Designing a nanobody against L-dopachrome isomerase

Target, L-dopachrome isomerase from a Verrucomicrobiota bacterium: MPYLLIRTNRQISEAEQSSLLAEASQIVATSLAKPEKYVMVGYEPTSALVFDSKPDPAVFLDLRSIGIPEPARKTIAGALAKCMVERLDVSADRVYLVMTDVPAKHWGQGETTFG

Starting nanobody, numbered sequentially along the chain: EVQLVESGGGLVRAGGSLRLSCAASLRISPNYRATMGWFRQDPGKEREFVAAILLYYGITSYPDSVKGRFTISKDNARNAVYLQMNNLKPEDTAVYYCAVELKDLGRYEDKYYWGQGTQVTVSS

Every structure and outcome described here comes from computational prediction rather than measurement.

1. The first mutant changes threonine 60 to leucine in the nanobody's CDR2, and the modelled interface improves. Either side chain only grazes target Thr30. Next door, binder Ile59 gains packing against target Ile27, while binder Tyr108 loses its contacts with target Ser18 and Ala22. The benefit may be indirect, coming from the way CDR2 settles against the target. This mutant becomes the baseline, the design on which further mutations are made and judged.

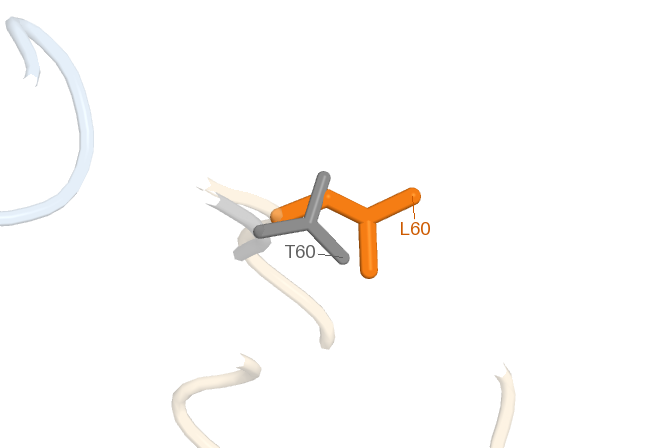
Threonine 60 to leucine, with the old side chain in gray and the new in orange; target residues, blue in the close-ups, are too distant to appear here. Only one of the repeated predictions is pictured each time, with dashes for its possible hydrogen bonds; the text follows the consensus of the predictions, so the two can differ.

2. Changing tyrosine 57 to asparagine, also in CDR2, makes the modelled interface deteriorate sharply. The tyrosine hydrogen-bonds to target Glu23 and lies against Glu23, Ile27, Ala79 and Lys82. With asparagine, the nanobody cannot be placed reliably. A small amide can still form hydrogen bonds, but it probably lacks the reach and broad surface to span these helical residues.

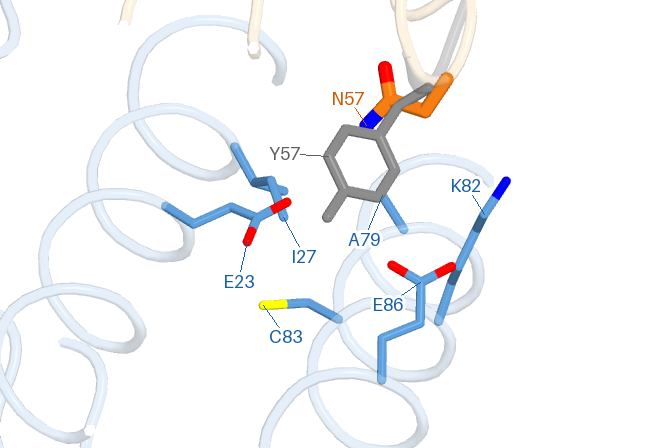
Tyrosine 57 to asparagine, overlaid on the baseline pose, with target Glu23, Ile27, Ala79 and Lys82.

3. With tyrosine 57 to proline, the modelled interface again deteriorates severely, and no dependable binding arrangement emerges. Proline supplies neither the aromatic surface nor the hydroxyl, and it constrains the loop's backbone. Taken with asparagine, it suggests that the tyrosine serves as an anchor.

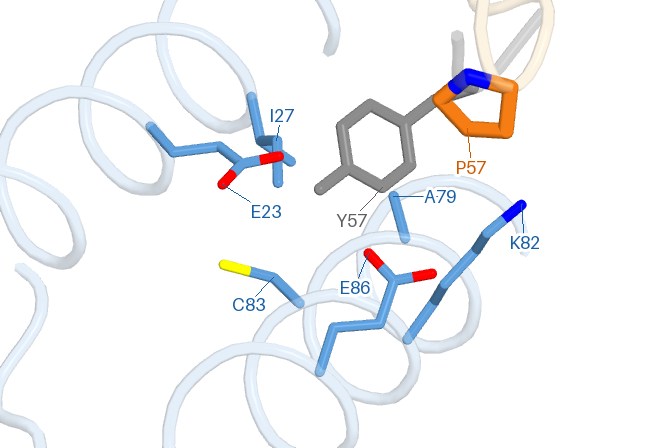
Tyrosine 57 to proline, overlaid on the baseline pose, with target Glu23, Ile27, Ala79 and Lys82.

4. This mutant combines leucine 54 to proline with isoleucine 59 to serine, both in CDR2, and the modelled interface deteriorates greatly. In the baseline, Leu54 rests on target Gln26, Ile27 and Thr30, and Ile59 covers target Ile27, Thr30, Ser31 and Thr75. The mutant's position on the target is uncertain. Disrupting this shared nonpolar patch is a plausible cause, though the effects of the two mutations cannot be separated.

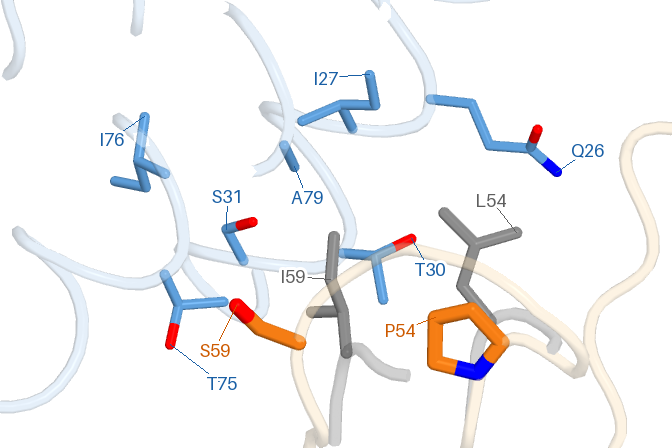
Leucine 54 to proline and isoleucine 59 to serine, overlaid on the baseline pose, with target Gln26, Ile27, Thr30, Ser31 and Thr75.

5. Mutating tyrosine 56 to isoleucine in CDR2 causes a large deterioration of the modelled interface. The tyrosine lies against target Lys82 and Glu86 and hydrogen-bonds to the glutamate, whereas the mutant yields no trustworthy complex. A short, branched, wholly nonpolar side chain seems poorly suited to this charged stretch of helix.

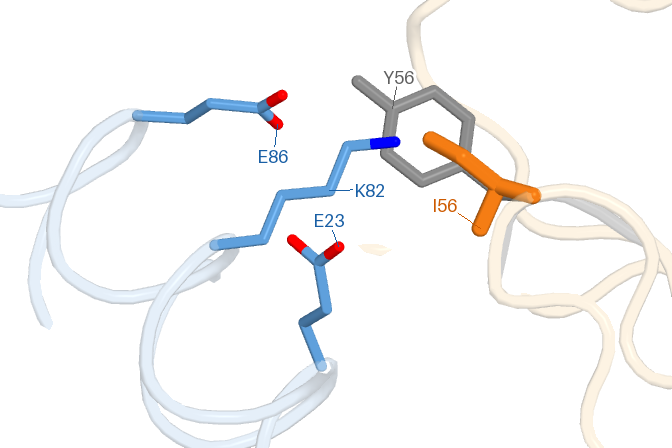
Tyrosine 56 to isoleucine, beside target Glu23, Lys82 and Glu86.

6. When the mutation is tyrosine 56 to methionine, the modelled interface deteriorates. Methionine makes a backbone hydrogen bond to target Lys82, but the ring's packing on target Lys82 and Glu86 is gone, as is the bond to Glu86. A flexible chain may be easier to accommodate than isoleucine while still failing to replace the tyrosine.

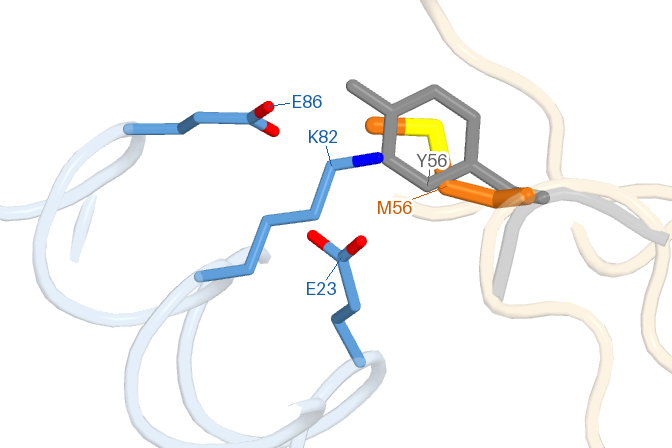
Tyrosine 56 to methionine, beside target Glu23, Lys82 and Glu86.

7. Leucine 54 to serine in CDR2 comes together with arginine 107 to tyrosine in CDR3, and the modelled interface deteriorates sharply. In the baseline, Leu54 meets target Gln26, Ile27 and Thr30, and Arg107 leans on target Ser18. The mutant has no reliable placement from which to read contacts. Serine would offer much less nonpolar surface than leucine, but either mutation could contribute.

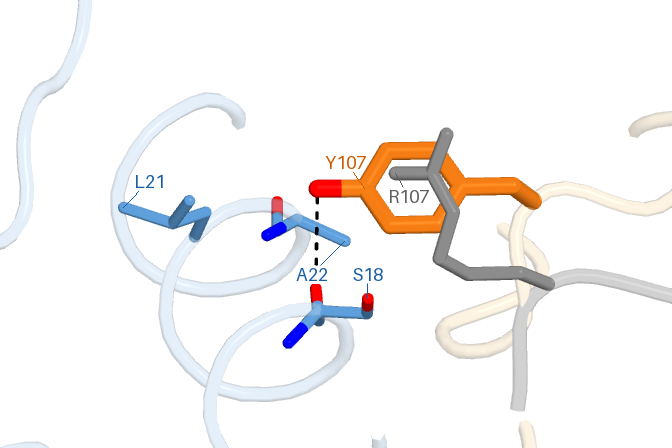
Arginine 107 to tyrosine, with target Ser18, Leu21 and Ala22.

8. The modelled interface is next computed for tyrosine 56 to phenylalanine, and it deteriorates. The ring still sits against target Lys82 and Glu86, but the hydrogen bond to Glu86 disappears. Since the two side chains differ only by a hydroxyl, this comparison is good evidence that the bond contributes to predicted binding.

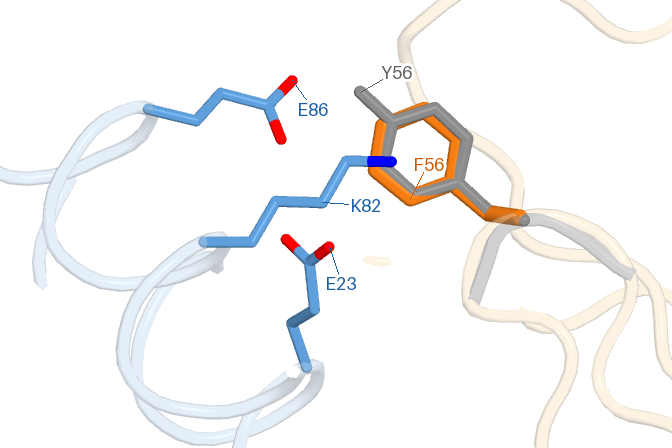
Tyrosine 56 to phenylalanine, beside target Glu23, Lys82 and Glu86.

9. In CDR1, arginine 33 to tyrosine makes the modelled interface deteriorate severely. The arginine packs against target Glu23 and forms a salt bridge with it, although it also lies near the positive charge of target Arg87. With tyrosine, the prediction settles on no convincing complex. The salt bridge appears to be worth more than any relief from that repulsion.

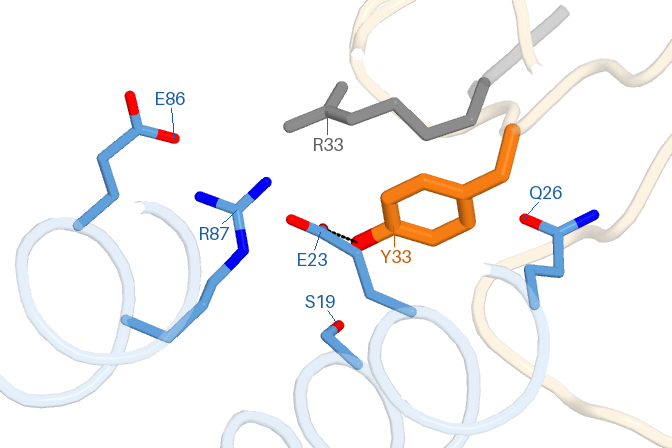
Arginine 33 to tyrosine, with target Ser19, Glu23, Gln26, Glu86 and Arg87.

10. On changing leucine 54 to glutamine, the modelled interface deteriorates. Glutamine gains a hydrogen bond to target Gln26 and stays against Thr30, but gives up leucine's packing on Gln26 and Ile27. The new polar contact apparently does not repay the lost nonpolar one, perhaps because an amide must shed bound water to form it.

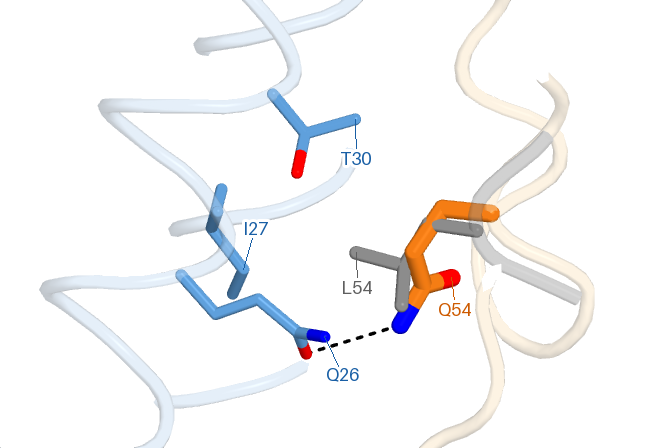
Leucine 54 to glutamine, facing target Gln26, Ile27 and Thr30.

11. Tyrosine 56 to glutamate also brings a deterioration of the modelled interface. In place of the ring's packing and hydrogen bond, the carboxylate forms a salt bridge with target Lys82 while sitting close to the negative target Glu86. Binder Arg33 also loses its packing on target Glu23, and binder Ile59 its packing on target Ile27. Where opposite charges lie side by side, attracting one can mean repelling the other.

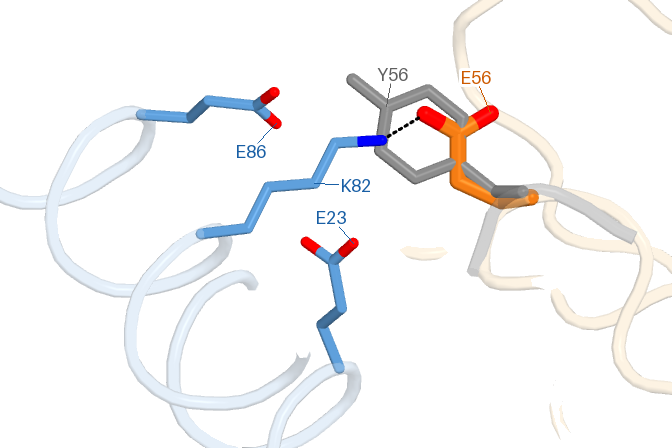
Tyrosine 56 to glutamate, beside target Glu23, Lys82 and Glu86.

12. With leucine 54 to tyrosine, the modelled interface deteriorates. Tyrosine keeps the packing on target Gln26, Ile27 and Thr30 and adds a hydrogen bond to Gln26, so the contacts do not explain the result. The larger, more rigid ring may simply fit this spot less comfortably than leucine.

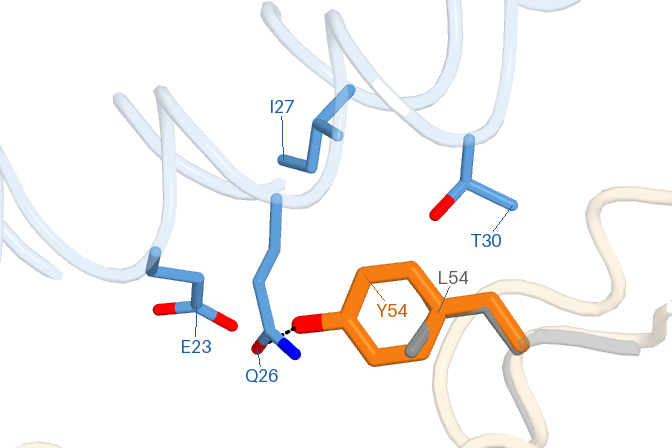
Leucine 54 to tyrosine, facing target Glu23, Gln26, Ile27 and Thr30.

13. Changing arginine 107 to lysine in CDR3 leaves the modelled interface essentially unchanged. Lysine keeps the positive charge but makes no consistent contact, where arginine rests on target Ser18. Binder Asp110 also comes near the similarly charged target Glu36. The Ser18 contact seems to matter little, and the baseline keeps its arginine.

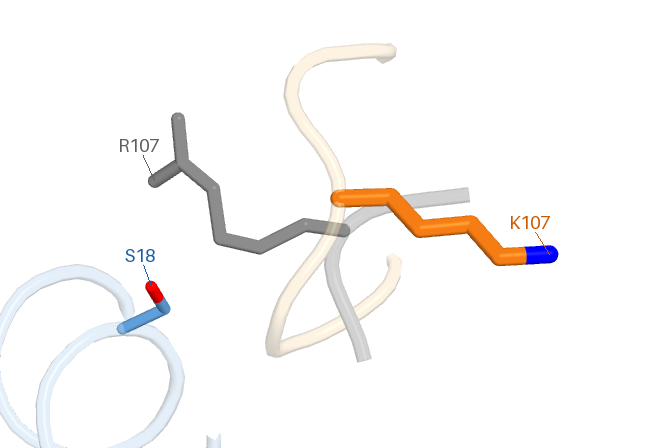
Arginine 107 to lysine, near target Ser18.

14. The next mutation is tyrosine 56 to arginine, and the modelled interface deteriorates. Arginine forms salt bridges with target Glu23 and Glu86, but the ring's packing is lost, along with a backbone hydrogen bond from binder Leu105 to target Ser19. Even complementary charge appears to be an inadequate substitute here for a ring that carries a hydroxyl.

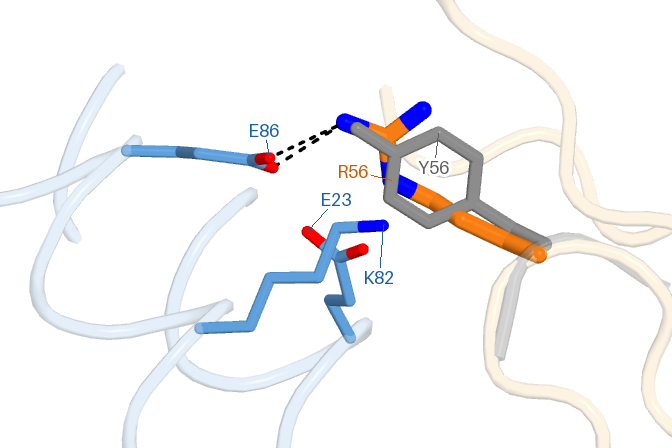
Tyrosine 56 to arginine, beside target Glu23, Lys82 and Glu86.

15. This mutant pairs glycine 106 to arginine with tyrosine 108 to valine, both in CDR3, and the modelled interface improves. Position 106 only brushes target Ser19 before and after, and neither residue at 108 holds a consistent contact with the target. The contacts therefore offer no explanation. A change in the loop's preferred shape is possible, but neither mutation can be credited alone. Both enter the baseline.

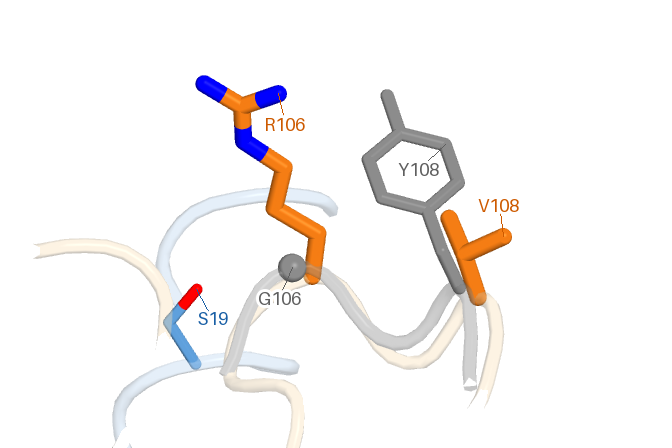
Glycine 106 to arginine and tyrosine 108 to valine, with target Ser19.

16. After mutation of leucine 54 to threonine, the modelled interface deteriorates greatly. Threonine still touches target Thr30 but no longer reaches Gln26 or Ile27. The losses spread: binder Arg33 stops packing on target Glu23, binder Thr35 loses its hydrogen bond to target Gln26, and binder Ser61 loses its bond to the backbone of target Thr30. Leucine's size and shape probably help seat the surrounding residues too.

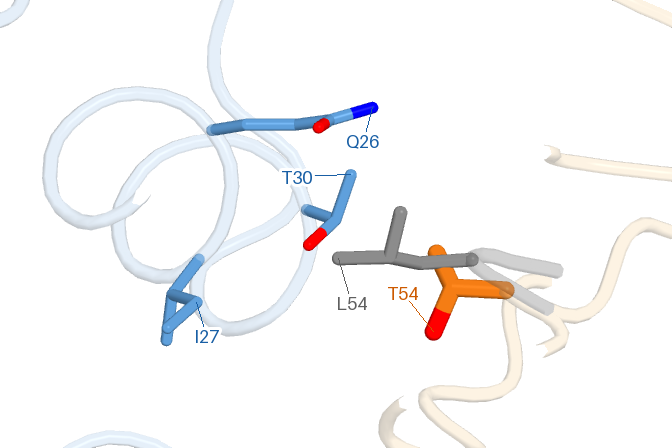
Leucine 54 to threonine, facing target Gln26, Ile27 and Thr30.

17. With aspartate 110 to serine in CDR3, the modelled interface improves. Neither residue keeps contact with the target, but binder Val108 now lies against target Ser18 and Ala22. Binder Arg33 loses packing on target Glu23 while retaining the salt bridge. Removing a negative charge may let the loop settle better, or may ease repulsion from target Glu36, which Asp110 approaches in mutant 13. The serine joins the baseline.

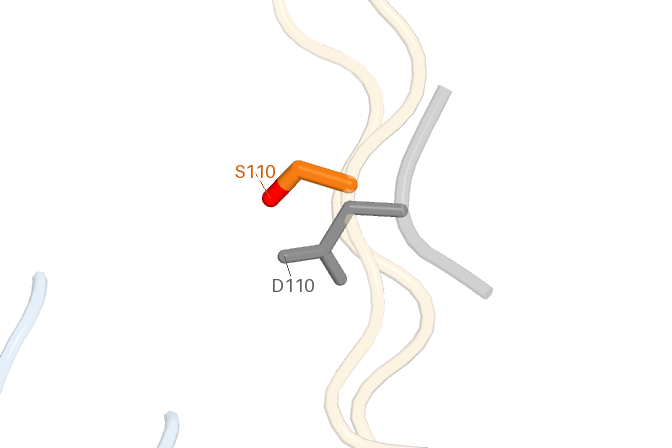
Aspartate 110 to serine, with no target residue near enough to be shown.

18. Serine 61 to valine, in CDR2, makes the modelled interface deteriorate. Serine both touches target Thr30 and hydrogen-bonds to its backbone, whereas valine packs on target Thr30 and Ala33 without that bond. Binder Lys103 gains packing on target Ala22, and binder Ile59 loses it on target Ile27. The small hydroxyl seems more useful here than added nonpolar surface.

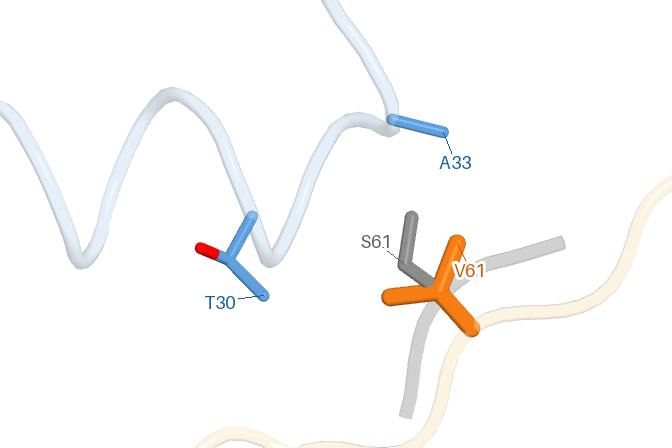
Serine 61 to valine, with target Thr30 and Ala33.

19. Combining lysine 103 to tryptophan with leucine 105 to isoleucine in CDR3 causes a large deterioration of the modelled interface. Lysine's salt bridge to target Glu36 and hydrogen bond to the Ala22 backbone give way to tryptophan packing on target Ala22, Glu23 and Gln26, with a hydrogen bond to Gln26. Residue 105 keeps its backbone bond to target Ser19 but trades packing on Ala22 and Glu23 for packing and a backbone bond with target Arg87. Binder Arg33 gains a salt bridge to target Glu86, yet binder Thr35 loses its bond to target Gln26, and binder Leu54 comes away from target Gln26 and Thr30. The pair seems to disturb the central contacts, though neither mutation can be blamed alone.

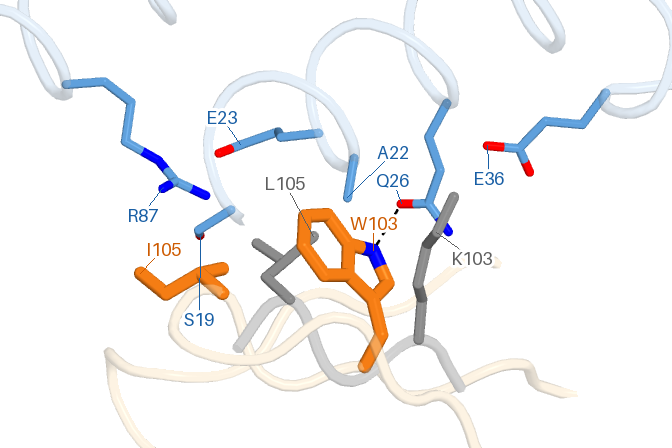
Lysine 103 to tryptophan and leucine 105 to isoleucine, with target Ser19, Ala22, Glu23, Gln26, Glu36 and Arg87.

The best design overall is mutant 17, which carries threonine 60 to leucine, glycine 106 to arginine, tyrosine 108 to valine and aspartate 110 to serine. Its modelled interface is greatly improved over the start and is predicted with confidence.

Final nanobody: EVQLVESGGGLVRAGGSLRLSCAASLRISPNYRATMGWFRQDPGKEREFVAAILLYYGILSYPDSVKGRFTISKDNARNAVYLQMNNLKPEDTAVYYCAVELKDLRRVESKYYWGQGTQVTVSS

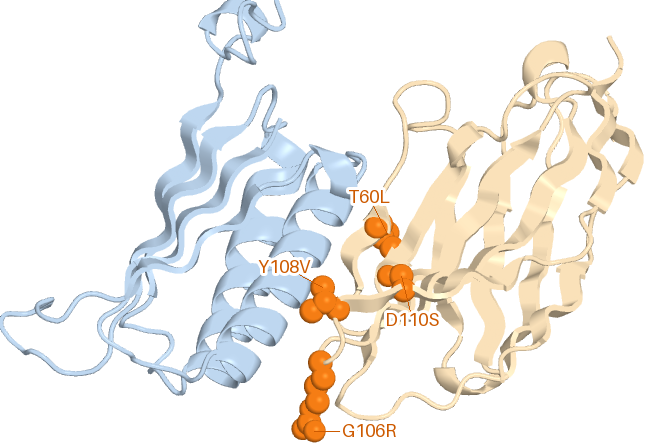
The final complex, with the target in pale blue, the nanobody in pale orange and the side chains that differ from the start as orange spheres.

On this largely helical site, the predictions favor a binder built around CDR2. They prefer leucine at 54 against target Gln26, Ile27 and Thr30, tyrosine at 57 reaching from target Glu23 and Ile27 to Ala79 and Lys82, and tyrosine at 56, whose ring lies on target Lys82 and Glu86 and whose hydroxyl bonds to Glu86. Around this core, they favor arginine at 33 to pair with target Glu23 and serine at 61 to bond to the backbone of target Thr30. The nonpolar packing of binder Ile59 and Leu105 and the salt bridge from binder Lys103 to target Glu36 also look worth keeping, although these residues are changed only in double mutants. Binder Thr35, which bonds to target Gln26, is untested.

The predictions disfavor shrinking or reshaping the core side chains, and trading their packing for a new hydrogen bond or salt bridge. The gains come at the margins, at positions with little or no direct contact when mutated: leucine at 60, arginine at 106 together with valine at 108, and an uncharged serine at 110. The approach they support is to preserve the core and adjust the loop residues around it.